# Designing a minibinder for nucleoid-associated protein ER308_07785

The first residue of the target, a methionine, lay within the modelled binding site, which otherwise ran mostly along helices. The target was the bacterial nucleoid-associated protein ER308_07785, possibly a single domain of it, and the binder was a 63-residue minibinder. All structures and binding outcomes here were computed, not measured.

Target sequence: MDPQMMRQAQEMQAKLEQAQQQIAAADVSGSAGGGMVTVTLNGTGSEARAVEISPDVVDPEDVEMLQDLVVAAVNEALRAANEYEQDQLGGLAGELGLPPGMV

Starting binder sequence: MDVLREIARELIRAGVSPRFARFVYTFLRYLEEEASPEDREEVLEYARRLGRRLIEIKRARRQ

Folding the sequences together gives this model.
Amino acid sequence: MDPQMMRQAQEMQAKLEQAQQQIAAADVSGSAGGGMVTVTLNGTGSEARAVEISPDVVDPEDVEMLQDLVVAAVNEALRAANEYEQDQLGGLAGELGLPPGMV
Amino acid sequence: MDVLREIARELIRAGVSPRFARFVYTFLRYLEEEASPEDREEVLEYARRLGRRLIEIKRARRQ
């Protein structure tokens, strides 16, 4: 590999390594019930970081509503993490000079 | 079969997200296609080293 191509590949490798670490370290949230339940995942959606529940939806007489809000918040957080990773990789593709349709 | 596809599968087996693994595959294919024929084996060696490095990073930061 010629020296110029090798330098470019090493710069691209550094950007890939940084992106892997940054995406995994990011926090991404999804909410339901107008913010009554919020779930936070990491940027790949592989790890749950936090769940926040408003006392206003904690009712022993209606546990089913809380369960539904948690499911909705988790699904919203999963969608947000997927969009986040996709957006980060799209930006990385531009930094690496990849053709727009490849990613 | 395809070395680059196998690297992507290894990333996924190690817990790297499928979307990131596919991105790495696309990047490595781009490098392979831009390389002259005489440099192709060096590109494959680079690809293997990159794959191992990304797996090491994933395992070091696992939570």

Each mutant was built on the current lead, the best design up to that point, and compared with it. Mutations always refer to the binder.

## The hydrophobic face of binder helix 2 and the adjoining helix 3

Phe27 to Ile with Leu50 to Glu, compared with the starting design, produced much looser predicted binding. Ile27 still reached target Met12 and Leu16 but traded Leu98 for Leu96. Glu50 hydrogen-bonded to target Gln13, yet left Leu16 and placed a negative charge near Glu17. Both the smaller side chain and the repulsion may have contributed.

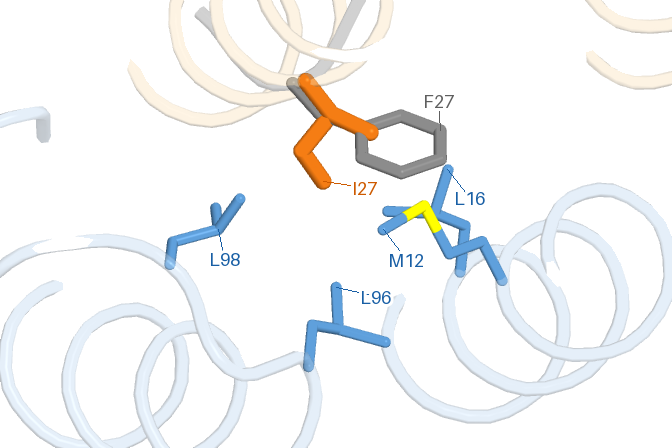
Phe27 to Ile beside target Met12, Leu16, Leu96 and Leu98, with the old side chain in gray, the new one in orange and target residues in blue. In every panel, a dashed line is a polar contact in that particular model; some don't hold up in repeat predictions, and the text doesn't count them.

When Phe23 to Tyr, Glu42 to Asp, Val43 to Ser and Arg49 to Tyr were introduced, predicted affinity fell sharply. The mutant could not be placed reliably on the target. Phe23 had sat among target Leu16, Leu89, Leu92, Leu96 and Leu98, probably poor surroundings for a hydroxyl, while Glu42 and Val43 had held target Met1.

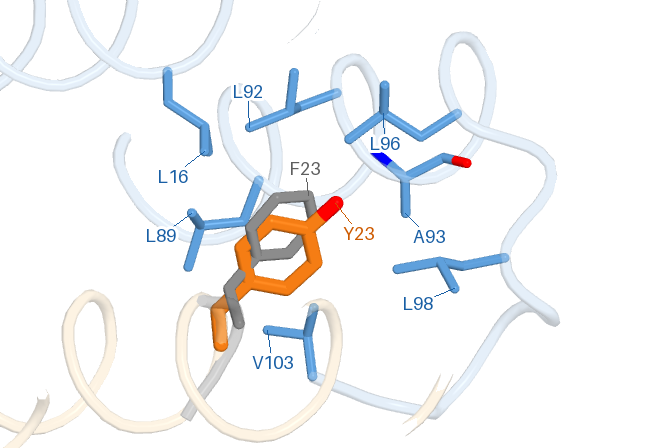
Phe23 to Tyr with target Leu16, Leu89, Leu92, Leu96 and Leu98.

Carrying Tyr46 to Met, Leu50 to His and Ile57 to Gln, the binder was predicted to bind far worse. Met46 lost the tyrosine's hydrogen bond to the backbone of target Ala9 and lay toward Met1 and Met6. His50 kept the leucine's partners, and Gln57 hydrogen-bonded to the backbone of target Glu17 but left Gln20.

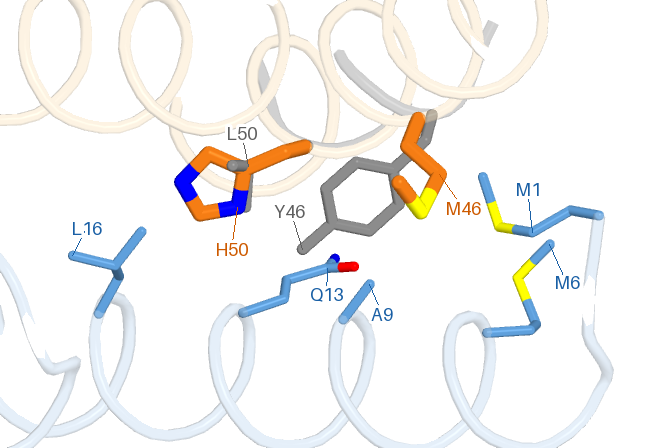
Tyr46 to Met and Leu50 to His with target Met1, Met6, Ala9, Gln13 and Leu16.

With Phe23 to Val and Arg61 to Leu in place, the starting design was outperformed in the prediction. Val23 retained only target Leu92 from the phenylalanine's broad contact, while Leu61 moved from target Gln21 to Gln20 and Ala24. Binder Arg19 also gained a salt bridge to target Glu85. These gains may have offset the lost packing, and the mutant became the current lead.

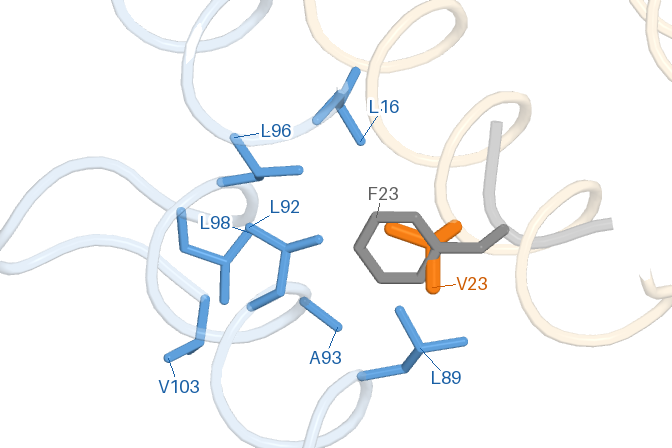
Phe23 to Val with target Leu16, Leu89, Leu92, Leu96 and Leu98.

Leu50 to His with Ile57 to Gln produced looser modelled binding than the current lead. His50 stayed against target Gln13, and Gln57 added hydrogen bonds to Gln20 and the Glu17 backbone, but binder Leu61 slipped off target Ala24. The new bonds apparently did not compensate for making two hydrophobic positions polar.

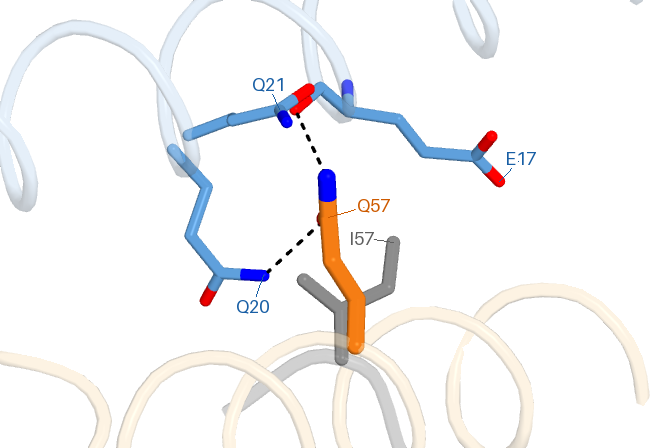
Ile57 to Gln with target Glu17, Gln20 and Gln21.

When Val23 to Phe, Tyr30 to Phe and Lys58 to Gln were introduced, predicted affinity rose. Phe23 refilled the target's leucine cluster, and Phe30 lay against target Leu98, Pro99 and Met102, where the tyrosine had only grazed Gln8. Gln58 turned a marginal contact with target Gln20 into a hydrogen bond. Any of these could have helped, and all were carried forward.

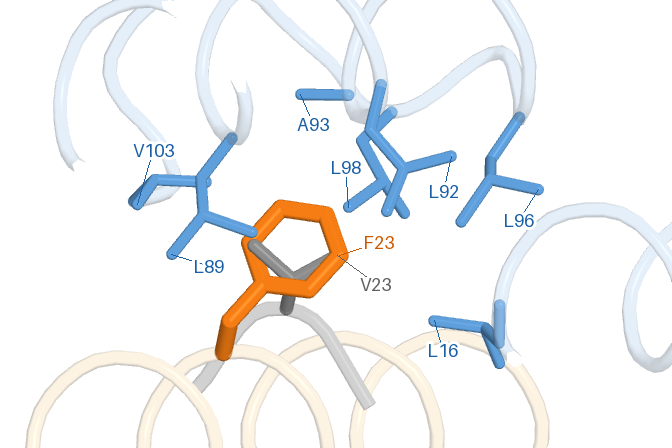
Val23 to Phe with target Leu16, Leu89, Leu92, Leu96 and Leu98.

## The start of binder helix 2 and the target's leucine cluster

Carrying Phe20 to Ser, Arg49 to Leu and Leu61 to Ala, the binder was expected to bind far worse than the current lead. Ser20 hydrogen-bonded to target Glu85 but gave up the ring's packing against Leu16, Gln20 and Leu89. Ala61 scarcely reached target Ala24, and position 49 had no stable contact in either form. Lost hydrophobic burial was the likeliest cause.

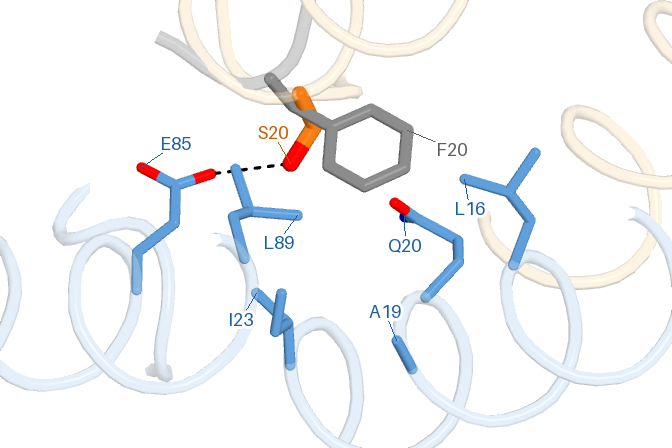
Phe20 to Ser with target Leu16, Gln20, Glu85 and Leu89.

With Ser17 to Arg, Arg19 to Glu, Glu42 to Ile and Leu61 to Phe, the current lead remained much the better predicted binder. Arg19 had hydrogen-bonded to target Asn82 and lain along Glu85, Gln86 and Leu89, whereas Glu19 merely set a like charge beside Glu85. Arg17 engaged Asn82 and Glu85 instead, evidently without making up the deficit. Ile42 lost a hydrogen bond to the target's Met1 backbone, and Phe61 added contact with Gln21.

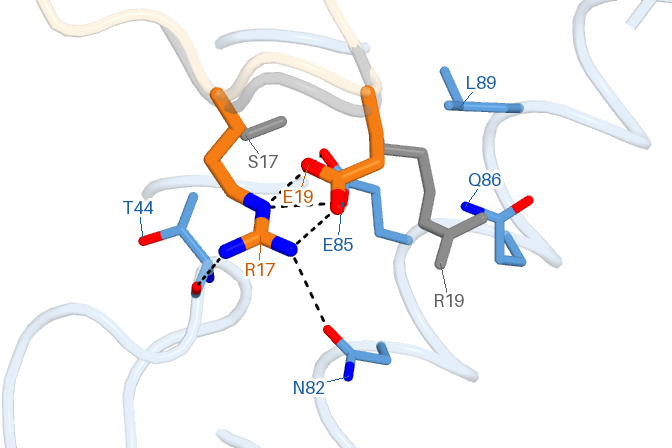
Arg19 to Glu and Ser17 to Arg with target Thr44, Asn82, Glu85 and Leu89.

Met1 to Ser, Phe23 to Val, Thr26 to Glu and Phe30 to Met together produced tighter predicted binding and gave a new lead. Val23 again touched only target Leu92, but Glu26 spanned Leu98 and Met102, and Met30 bridged Met12 and Leu98. Binder Phe27, Leu31 and Tyr46 gained contacts with target Ala9, Met5 and Gln13, respectively, while Ser1 had no lasting partner. Since swaps in both directions at position 23 had accompanied improvements, its best size probably depended on the other mutations.

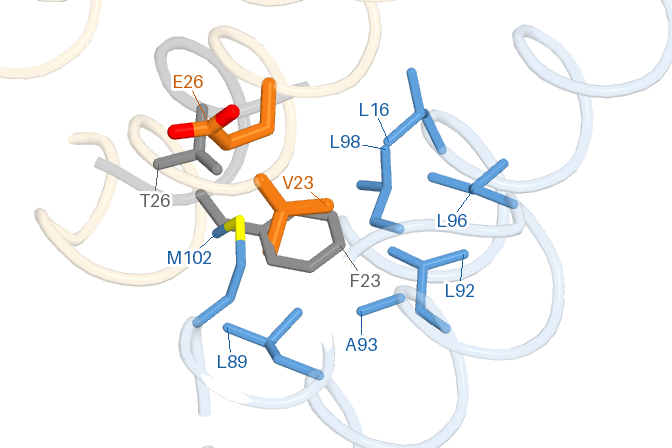
Phe23 to Val and Thr26 to Glu with target Leu16, Leu92, Leu98 and Met102.

When Val16 to Ala, Arg19 to Tyr, Arg53 to Gln and Leu61 to Phe were introduced, modelled affinity dropped steeply. Tyr19 still lay against target Gln86 and Leu89 but lost the polar links to Asn82 and Glu85. Gln53 exchanged a salt bridge with target Glu17 for a hydrogen bond to Gln13. Contacts changed little at positions 16 and 61, which pointed to the lost charge pairs.

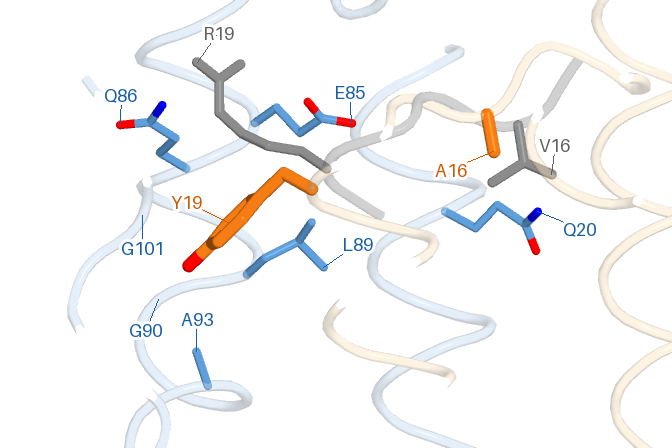
Arg19 to Tyr and Val16 to Ala with target Gln20, Glu85, Gln86 and Leu89.

Carrying Val23 to Tyr and Ala35 to Phe, the binder was predicted to bind far worse. Tyr23 reached widely into the target's hydrophobic cluster and hydrogen-bonded to the Ala93 backbone. Phe35 kept the alanine's contact with target Met5, although binder Leu31 lost its own. The contacts did not explain so large a decline.

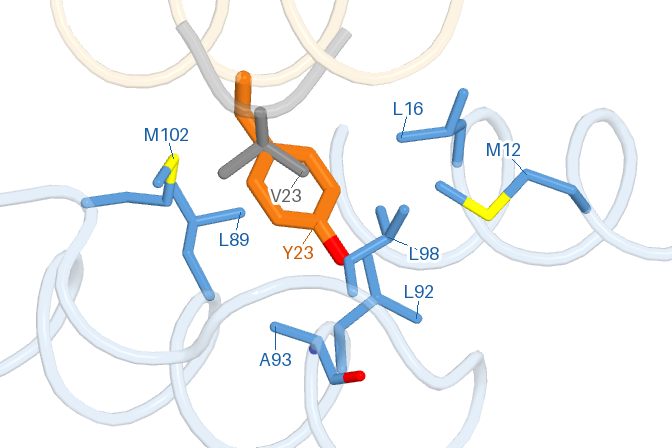
Val23 to Tyr with target Leu16, Leu92, Ala93, Leu98 and Met102.

## The target's N-terminal helix, Glu85 and C-terminal tail

With Ser17 to Asn, Arg19 to Asn, Val24 to Ser and Tyr46 to Lys, the current lead stayed far ahead in the prediction. No dependable complex emerged. Ser17 and Arg19 had held target Glu85, Tyr46 had held Ala9 and Gln13, and Val24 had only brushed Leu16. Two distant anchors may thus have been disturbed at once.

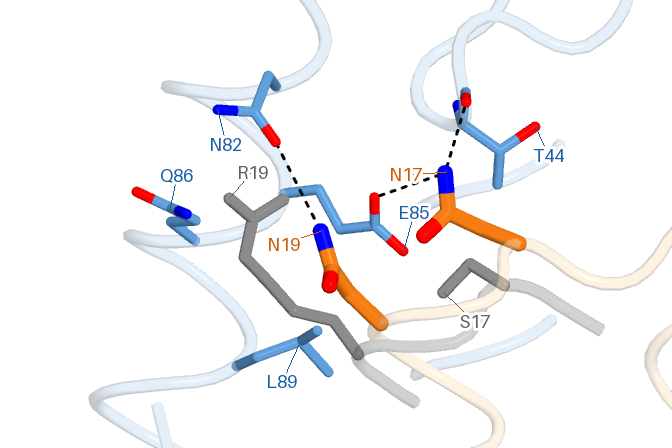
Arg19 to Asn and Ser17 to Asn with target Asn82, Glu85, Gln86 and Leu89.

Arg22 to Asn, Glu26 to Val, Met30 to Phe and Arg53 to Gln produced looser computed binding. Asn22 gained a hydrogen bond to the target's Met102 backbone, and Val26 kept the glutamate's partners. Phe30 traded target Met12 for Pro99, while Gln53 again gave up the Glu17 salt bridge, a plausible source of the decline.

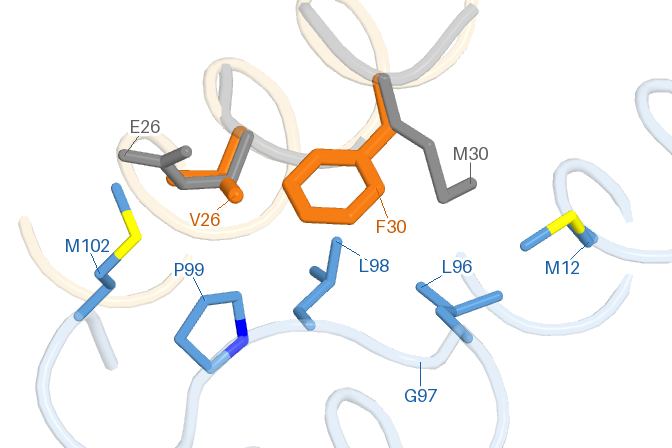
Glu26 to Val and Met30 to Phe with target Met12, Leu98, Pro99 and Met102.

When Glu26 to Asn, Glu42 to Ile, Tyr46 to Arg and Ile57 to Glu were introduced, predicted affinity fell greatly. Ile42 released target Met1, Arg46 left Ala9 and Gln13 for Gln10, and Glu57 hardly reached Gln20 and Gln21. Asn26 added a hydrogen bond to the target's Met102 backbone, but helix 3 appeared to have loosened along its length.

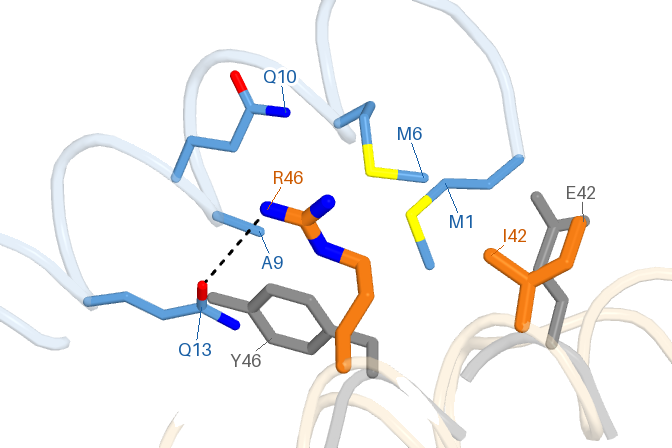
Tyr46 to Arg and Glu42 to Ile with target Met1, Met6, Ala9, Gln10 and Gln13.

Carrying Arg19 to Leu and Glu26 to Pro, the binder was modelled to bind worse than the current lead. Leu19 rested on target Glu85 and Gln86 but could form neither the salt bridge nor the hydrogen bond to Asn82. Pro26 kept target Leu98 and Met102, although a proline might have strained helix 2.

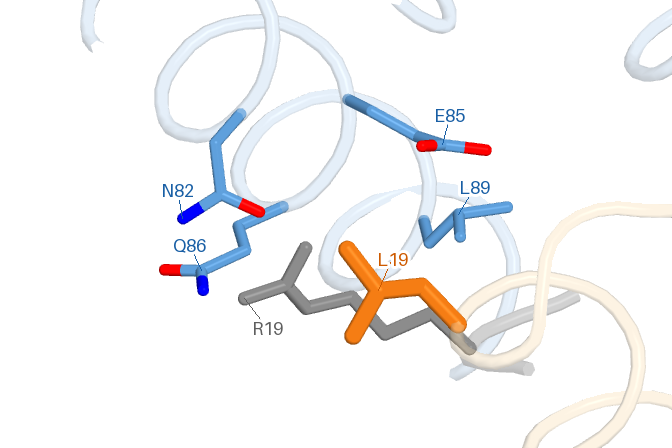
Arg19 to Leu with target Asn82, Glu85, Gln86 and Leu89.

With Arg19 to Glu, Phe27 to Val, Asp39 to Met and Tyr46 to Asp, the current lead was by far the stronger predicted binder. The mutant's placement was uncertain. It reversed the charge facing target Glu85 and removed two rings that had covered Met6, Ala9, Met12 and Leu16. Asp39 had made only glancing contact and probably mattered less.

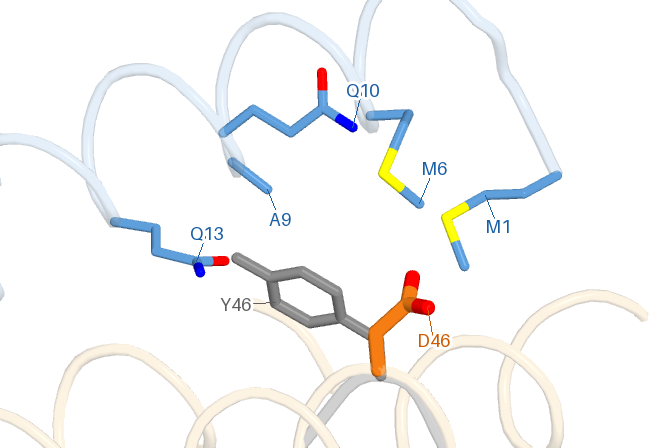
Tyr46 to Asp, laid onto the earlier design's pose, with target Met6, Ala9, Gln10 and Gln13.

Ser17 to Gly, Arg19 to Thr and Ile57 to Leu produced weaker predicted binding. Gly17 and Thr19 met target Glu85 through backbone hydrogen bonds, but the salt bridge and the link to Asn82 were gone. Leu57 kept the isoleucine's partners, so the changes near Glu85 were the likelier cause.

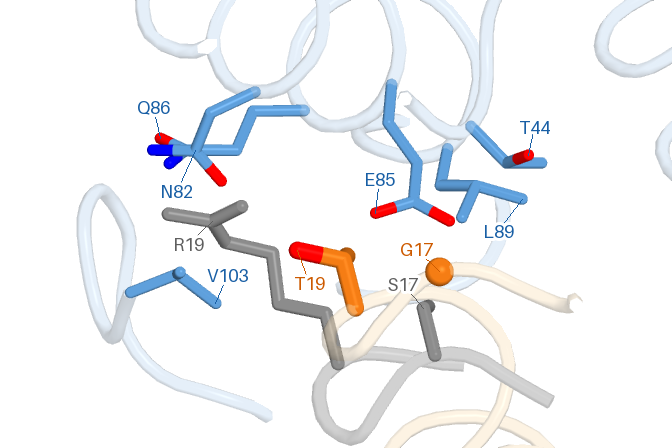
Arg19 to Thr and Ser17 to Gly with target Asn82, Glu85, Gln86 and Leu89.

When Glu26 to Arg, Met30 to Phe and Tyr46 to Phe were introduced, predicted affinity roughly held, and the current lead was retained. Arg26 left target Met102 and hydrogen-bonded to the Pro99 backbone, while Phe30 kept only Leu98. Phe46 lost the tyrosine's hydrogen bonds but still covered target Ala9 and Gln13, suggesting that the ring mattered more than the hydroxyl.

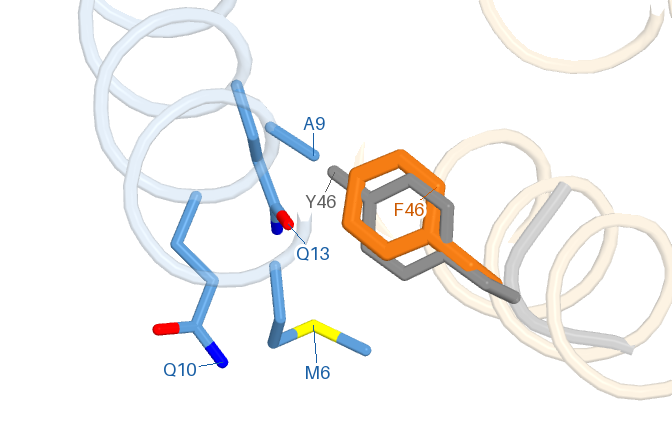
Tyr46 to Phe with target Met6, Ala9, Gln10 and Gln13.

Carrying Ser17 to Lys, Val23 to Tyr, Ala35 to Phe and Tyr46 to Gln, the binder was expected to bind far worse. No trustworthy pose was found. Tyr23 and Phe35 had already fared badly as a pair, and this mutant also lacked the serine that had bonded to target Glu85 and the ring over Ala9.

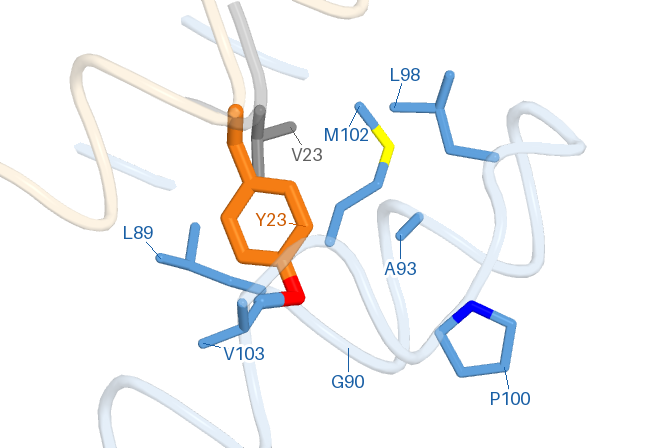
Val23 to Tyr with target Leu89, Ala93, Leu98 and Met102.

## What the target wants from a binder

The best design was the lead that arose from Met1 to Ser, Phe23 to Val, Thr26 to Glu and Phe30 to Met, and it also carried Lys58 to Gln and Arg61 to Leu. It was predicted to bind far better than the starting design, with a confidently modelled interface.

Final binder sequence: SDVLREIARELIRAGVSPRFARVVYEFLRMLEEEASPEDREEVLEYARRLGRRLIEIQRALRQ

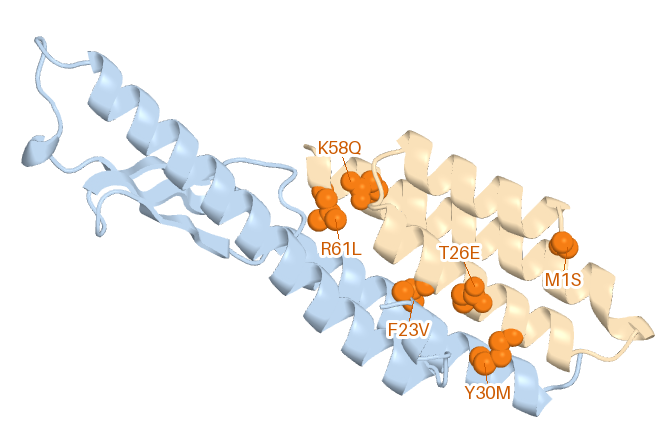
The whole final complex, with the target in pale blue, the binder in pale orange and side chains that differ from the start as orange spheres.

Because mutations always came in groups, individual preferences were inferred. The predictions favored a hydrophobic core of binder Phe20 and Phe27 over target Met12, Leu16 and Leu89, with an aromatic ring at position 46 over Ala9 and Gln13. Along helix 3 they favored Leu50, Ile57 and Leu61, with Gln58 hydrogen-bonding to target Gln20.

At the margins, the predictions favored binder Arg19 against target Asn82 and Glu85, supported by Ser17, along with Arg53 against Glu17 and Glu42 at Met1. Every mutant that replaced Arg19 fared worse. Position 23 accepted Val or Phe, and positions 26 and 30 tolerated some variety beside target Leu98.

The predictions disfavored acidic side chains near target Glu17 or Glu85, smaller residues at binder positions 20 and 27, nonaromatic residues at 46, polar residues at 50 and 57, and tyrosine at 23. New hydrogen bonds seldom appeared to repay lost packing or a lost salt bridge.